Client: This site poses a mixed chemical problem: hydrophobic side chains lie among acidic ones, and a binder has to accommodate both. The target is the E9imm peptide from Paenibacillus, and the binder is a nanobody.

The target sequence is: MEQTLSYEKIFEWVRDIQDAHDSGKPYEEKLKLLKTNVTYPDVEELLRHTDQSVEFVAKRLFHHRSVLPGDLSREELIGLVEQLMQCSGEEWEMDIWLDMITSSVADPSISDYIFWSDEDLSAEEIVDKALAYKPILL

The starting nanobody is: EVQLVESGGGLVQAGGSLRLSCAASGSIANVPINRWYRQAPGKQRELVASIDAFGETKYVDSVKGRFTISRDNAENTLYLQMNSLKPEDTAVYYCWDKKGASKSDSYWGQGTQVTVSS

Structure prediction before any mutation:
């Protein structure tokens, strides 16, 4: 049986955990159950930073995609940066794209090139700058 | 075609406040990055504040705690609230807008003068 947890069930569990937390009721057993049924690496951190709706958290958990350095080609990475810079998705989609971008490169500053660079960089220039990064060896 | 028009500049005494506005033709809500820059006489243009599609903000150190960037998607307007103004904040302030992934997708306003007297 190759079933994944449905979006509707994840939404239900996220809501129930947040309601229990807000009312001072126990939620730890349901939180453990949620953590074992999703691939997102730090469910507790996601829940802690909650200006976020139940919908955002549930979508983020359901659609999470783990990537490692080397999983994405240069062109795929440029495409993600382009999509993010076009603001072409919902907030949960863009959070996934940013996570995939930052997880794909060694350069810790890639998000700063997107958001805080003194230069007006294109998506291609951002990616090439990040891929040219050489870690400082100590 | 995008046009950006800044307003709200003027002369203010040190310690005072101003709120800059940047009105955009077209939807500012679909822009992942909005920024304020400034250029003081005889100096290079510098980044002051940025807001991204997630609402996350960053500031140059000299304005942290005094300036607040914000965006009103319903009014299609970018703001810079400037408090505790200092003479060194005197500059022409520009809004900047990026609506895509290429350099040709970035747009500048014409600028608004802010002058802070001692």
């Amino acid at each position: 049986m190759e079933q994944t947890l449905s979006y509707e069930k994840i939404f239900e569990w996220v809501r129930d955990i947040q309601d229990a937390h807000d009312s001072g009721k126990p939620y730890e057993e349901k939180l453990k159950l949620l953590k074992t049924n999703v691939t997102y690496p730090d469910v507790e951190e996601l829940l802690r930073h909650t200006d976020q709706s139940v919908e955002f958290v549930a979508k983020r958990l359901f659609h999470h995609r783990s990537v490692l350095p080397g999983d994405l080609s240069r062109e795929e990475l440029i495409g993600l940066v382009e999509q993010l810079m076009q603001c072409s998705g919902e907030e949960w989609e863009m959070d996934i794209w940013l996570d995939m971008i930052t997880s794909s490169v060694a350069d810790p500053s890639i998000s700063d090139y997107i958001f805080w660079s003194d230069e007006d960089l294109s998506a291609e220039e951002i990616v090439d700058k990040a891929l040219a990064y050489k870690p400082i060896l100590l | 075609e995008v046009q950006l028009v800044e307003s709200g500049g003027g002369l203010v005494q040190a310690g005072g406040s101003l709120r800059l506005s940047c009105a955009a033709s077209g939807s500012i809500a679909n822009v992942p990055i909005n920024r304020w820059y400034r250029q003081a006489p005889g100096k290079q243009r510098e980044l002051v504040a940025s807001i991204d599609a997630f609402g996350e903000t960053k500031y140059v150190d000299s304005v942290k705690g005094r300036f607040t960037i914000s965006r009103d998607n319903a009014e299609n307007t970018l703001y810079l609230q400037m408090n505790s103004l200092k003479p060194e904040d005197t500059a022409v302030y520009y809004c900047w807008d990026k609506k895509g992934a290429s350099k040709s997708d970035s747009y500048w306003g014409q600028g608004t003068q802010v002058t802070v007297s001692s």

Consultant: I number residues sequentially along each chain, without an antibody numbering scheme. All structures and outcomes here are model predictions, untested by experiment. Each step compares a replacement with the parent, meaning the best design so far.

Client: I'm curious whether K103H, in CDR3, leaves the target bound more firmly than the parent does.

Consultant: No, less firmly, by prediction. The binder's Lys103 lies against the target's Asp120 and forms a salt bridge with its Glu125. Histidine is shorter and mostly neutral, so it probably cannot keep that bridge, though the variant has no reliable pose to inspect.

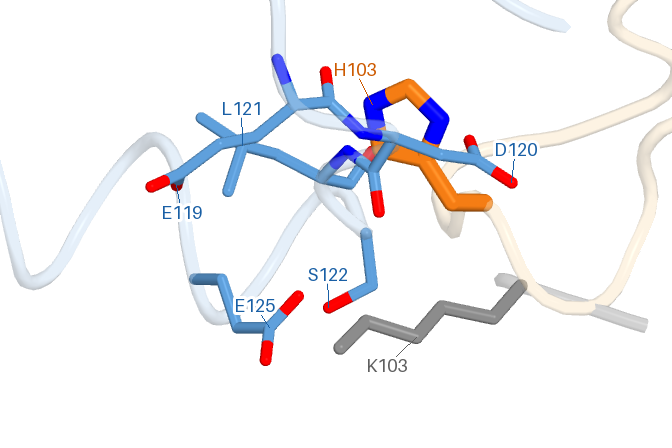
K103H laid onto the parent's pose near target Asp120 and Glu125, with the old side chain gray, the new one orange and target residues blue. Here and below, any dashes link polar atoms that lie close in one sampled model; some don't hold up in repeat predictions, and the text doesn't count them.

Client: True or false: S106N, also in CDR3, changes binding very little.

Consultant: False; predicted binding deteriorates. The binder's Ser106 hydrogen-bonds to the target's Asp120. Asparagine can donate such a bond too, and with its placement uncertain, the contacts don't explain the loss.

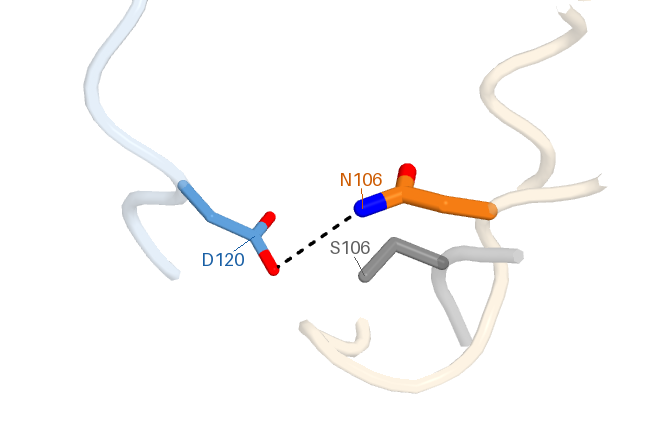
S106N beside target Asp120.

Client: Does K58V, in CDR2, hurt binding?

Consultant: Yes, it is predicted to. The binder's Lys58 pairs with the target's Asp112 and rests on its Trp116. The variant cannot be placed with confidence, but valine lacks both the charge and the reach, and either could matter.

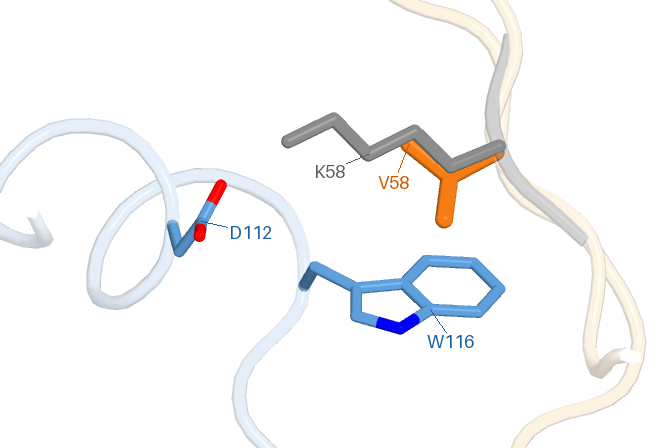
K58V laid onto the parent's pose near target Asp112 and Trp116.

Client: What impact does K103L have on binding strength?

Consultant: Computed strength decreases, and no dependable pose emerges. Leucine offers a hydrocarbon surface but cannot pair with the target's Glu125. Together with histidine, this suggests that the acidic patch prefers a long, positive side chain.

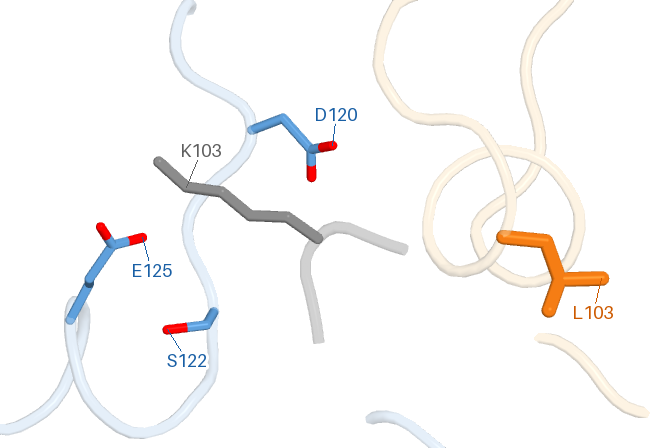
K103L laid onto the parent's pose near target Asp120, Ser122 and Glu125.

Client: Is the P32L variant, changed in CDR1, a stronger or weaker binder than the parent?

Consultant: Stronger, as modelled. The binder's Pro32 packs only against the target's Met85, whereas leucine also reaches Cys87, Ile114 and Phe115. The binder's Lys98 loses its contact with Met85, but fuller coverage of this nonpolar patch seems to outweigh that. P32L joins the parent.

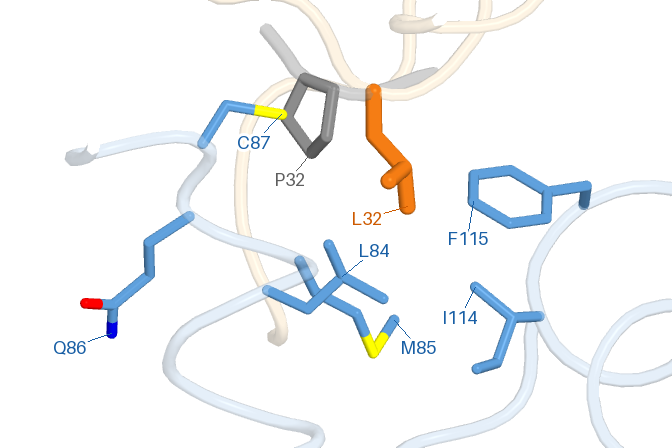
P32L among target Met85, Cys87, Ile114 and Phe115.

Client: What would you expect D52F, in CDR2, to do to binding, if anything?

Consultant: Probably weaken it greatly. The binder's Asp52 sits against the target's Phe115 and Trp116. Another ring might seem a natural partner, yet the variant's pose is unreliable. I infer that phenylalanine is too bulky here, or that the loop needs a polar group.

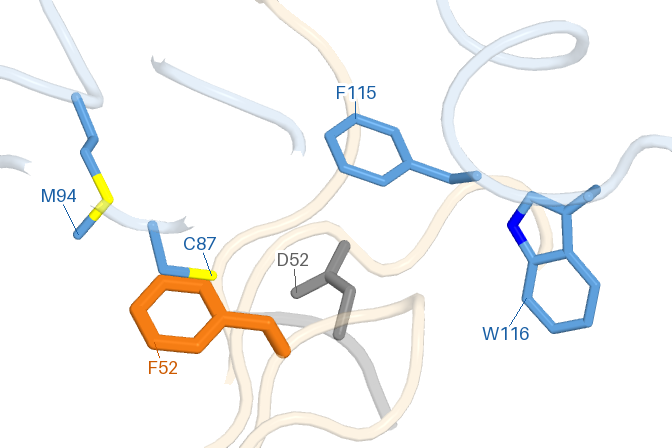
D52F near target Cys87, Met94, Phe115 and Trp116.

Client: I wonder whether F54Y, further along CDR2, holds the target more firmly than the parent does.

Consultant: No, far less firmly, the predictions say. The binder's Phe54 nestles among the target's Leu84, Met94, Asp95, Leu98 and Phe115, a mostly hydrophobic pocket. Tyrosine adds only a hydroxyl, but that may crowd the pocket or be buried without a partner. There is no trustworthy pose to settle which.

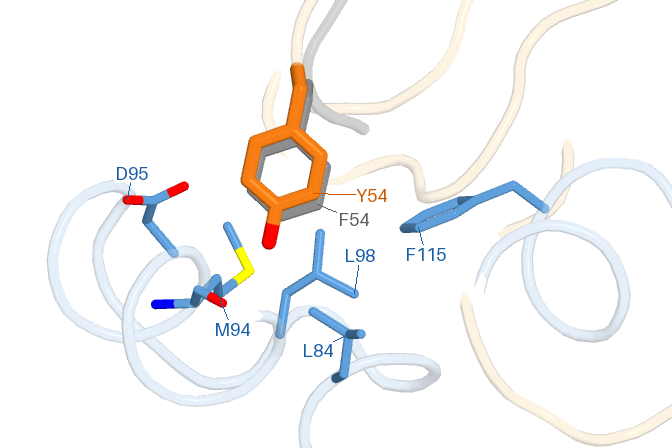
F54Y among target Leu84, Met94, Asp95, Leu98 and Phe115.

Client: True or false: F54E makes little difference to binding.

Consultant: False; modelled binding deteriorates sharply, with no clear placement. Glutamate gives up the ring and would bring a negative charge into nonpolar surroundings beside the target's Asp95. Both are likely to be costly.

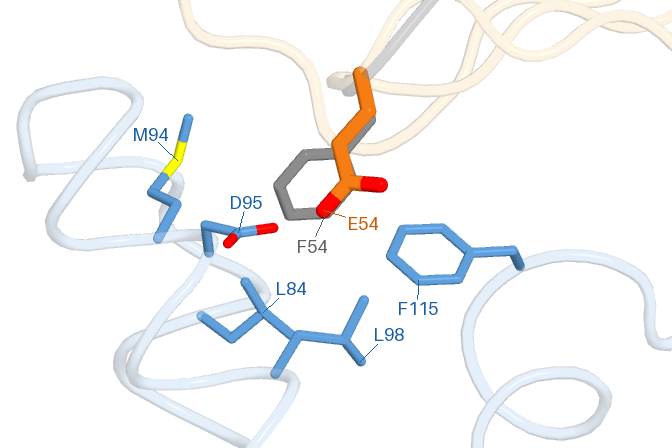
F54E laid onto the parent's pose near target Leu84, Met94, Asp95, Leu98 and Phe115.

Client: Does F54H hurt binding?

Consultant: Yes, the predicted loss is large, and the pose is again uncertain. Histidine keeps a flat ring, but a smaller, more polar one. Aromatic character alone apparently does not satisfy the target's Met94, Leu98 and Phe115.

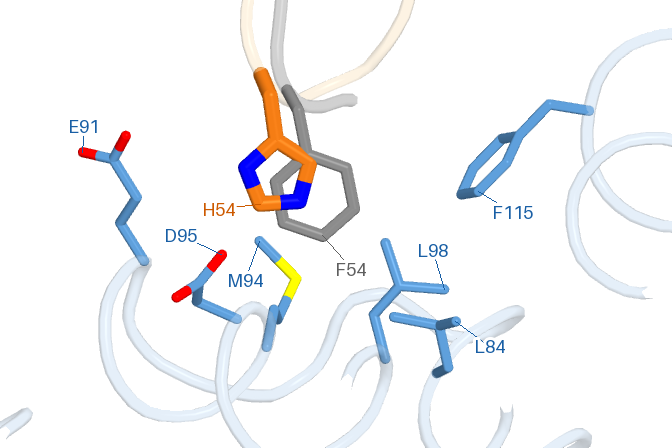
F54H laid onto the parent's pose near target Glu91, Met94, Asp95, Leu98 and Phe115.

Client: How does D52N affect binding strength?

Consultant: Predicted strength increases greatly. Asparagine touches the target's Phe115 and Trp116 just as aspartate does, and the binder's Glu56 now also leans on Trp116. The likely benefit is shedding a negative charge beside aromatic rings on an acidic target, while keeping the compact, polar shape that phenylalanine lacks. D52N is carried forward with P32L.

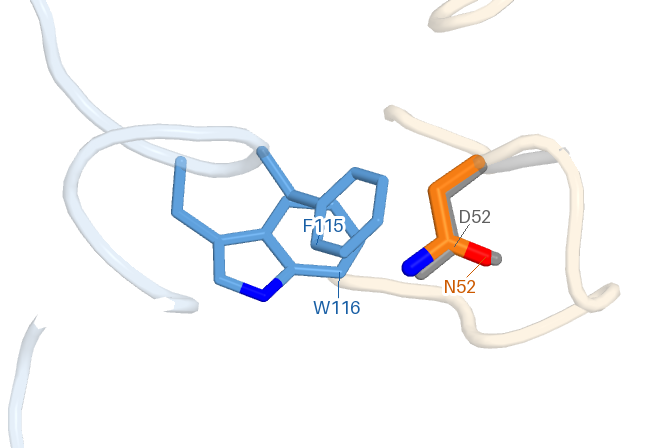
D52N beside target Phe115 and Trp116.

Client: Is the F54S variant stronger or weaker than this parent?

Consultant: Much weaker, by prediction, and without a credible pose. Serine would leave the pocket around the target's Met94 and Leu98 largely empty. Tyrosine, glutamate, histidine and serine all alter the shape and add polarity, so the site seems to want a closely fitting nonpolar group.

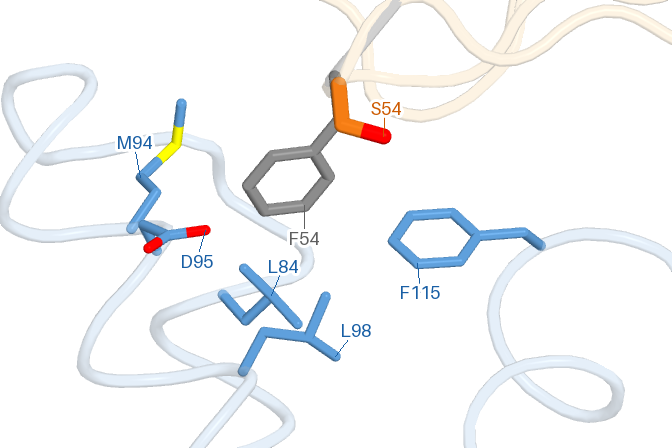
F54S laid onto the parent's pose near target Leu84, Met94, Asp95, Leu98 and Phe115.

Client: What would you expect from A53V, next door in CDR2?

Consultant: Probably stronger binding. The binder's Ala53 only grazes the target's Cys87, while valine packs against both Cys87 and Met94. The binder's Phe54 loses contact with the target's Leu84, but the extra methyl groups plausibly fill a gap beside those sulfur-containing side chains. A53V enters the parent.

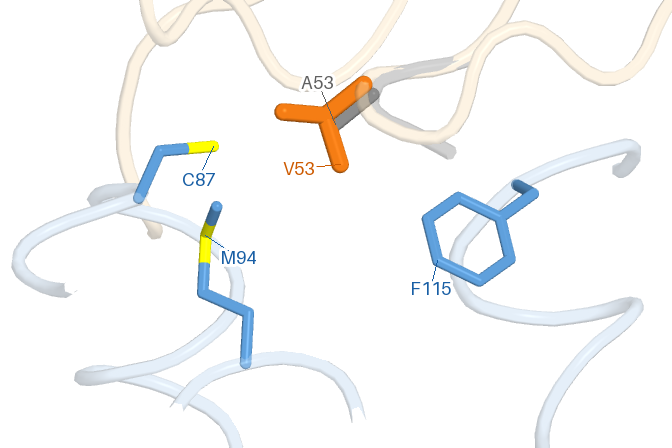
A53V near target Cys87, Met94 and Phe115.

Client: I'm curious whether S50N, in CDR2, gives a firmer hold than the parent.

Consultant: No, the computed hold is about as firm. Serine and asparagine both rest against the target's Trp116, so the larger side chain appears to fit without adding anything. The parent keeps Ser50.

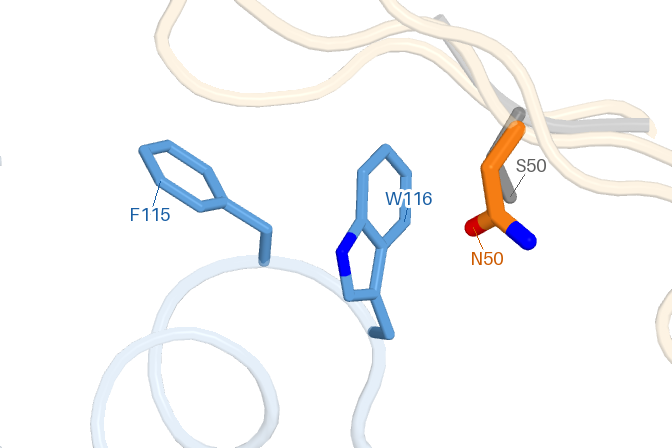
S50N near target Phe115 and Trp116.

Client: True or false: V31T, in CDR1, changes binding very little.

Consultant: True, as predicted. Valine and threonine are similar in shape, and each merely brushes the target's Cys87. This binder position is probably too peripheral for the added polarity to matter, and Val31 stays.

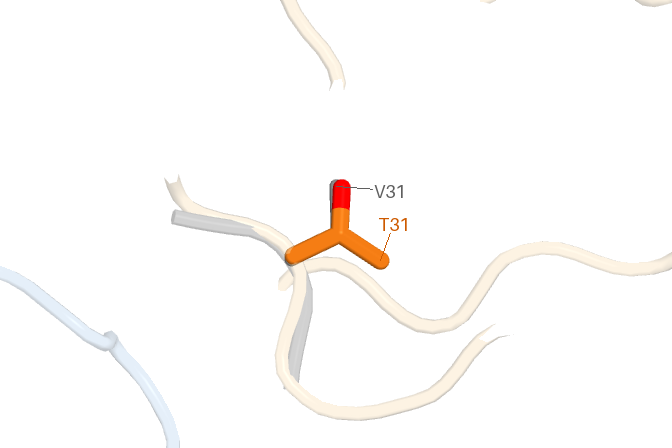
V31T, with no target residue close enough to be drawn.

Client: Does S106N hurt binding in the current parent?

Consultant: No, predicted binding is essentially unchanged. Asparagine keeps serine's hydrogen bond to the target's Asp120, and the binder's Lys103 gains contact with the target's Leu121. The same replacement weakens the starting design in the predictions, so perhaps the improved packing elsewhere makes it tolerable. Ser106 stays.

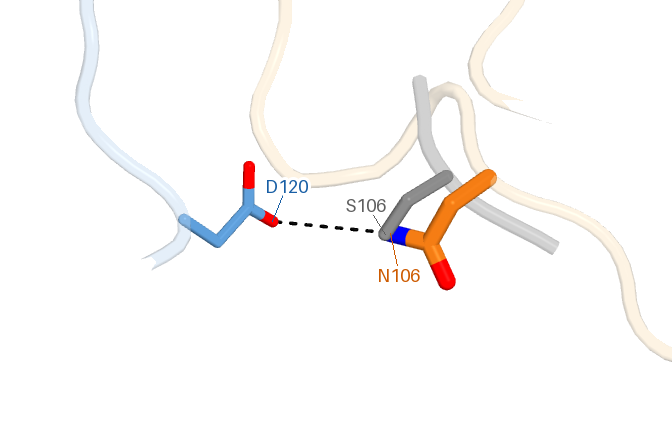
S106N next to target Asp120.

Client: Which design comes out best overall?

Consultant: The one carrying P32L+D52N+A53V. It is predicted to bind far better than the start, with a confidently modelled interface.

Its sequence is: EVQLVESGGGLVQAGGSLRLSCAASGSIANVLINRWYRQAPGKQRELVASINVFGETKYVDSVKGRFTISRDNAENTLYLQMNSLKPEDTAVYYCWDKKGASKSDSYWGQGTQVTVSS

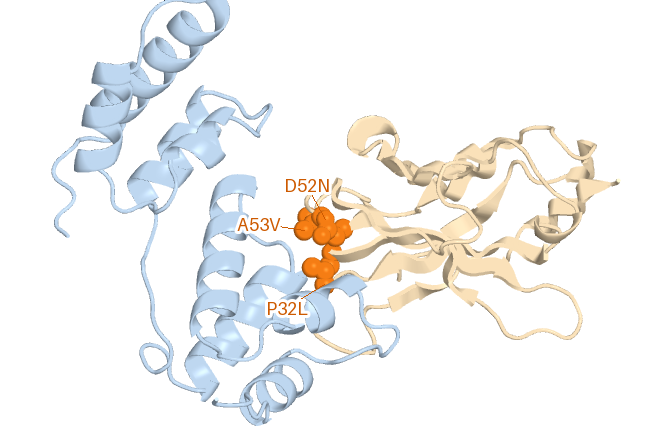
The whole final complex, with the target pale blue, the binder pale orange and the side chains that differ from the start as orange spheres.

Client: What does this target want from a binder?

Consultant: The predictions favor close nonpolar packing, flanked by partners for the acidic residues. On the binder, that means phenylalanine at 54 in the pocket by the target's Met94, Leu98 and Phe115, leucine at 32 over Met85, Cys87, Ile114 and Phe115, and valine at 53 against Cys87 and Met94. Position 52 does best with compact, neutral asparagine beside the target's Phe115 and Trp116.

They also favor keeping the binder's Lys103 for the target's Glu125, and a hydrogen-bond donor at 106 for Asp120. Lysine is preferred to valine at 58, though in the final model it rests on the target's Trp116 without the Asp112 salt bridge. The binder's Ile33, Arg35, Lys98 and Ala101 also make contacts but are never varied, while 31 and 50 tolerate the modest changes tried.

What they disfavor is a polar substitute for the binder's Phe54, even tyrosine, a negative charge or bulky ring at 52, and shorter, uncharged side chains in place of Lys58 or Lys103.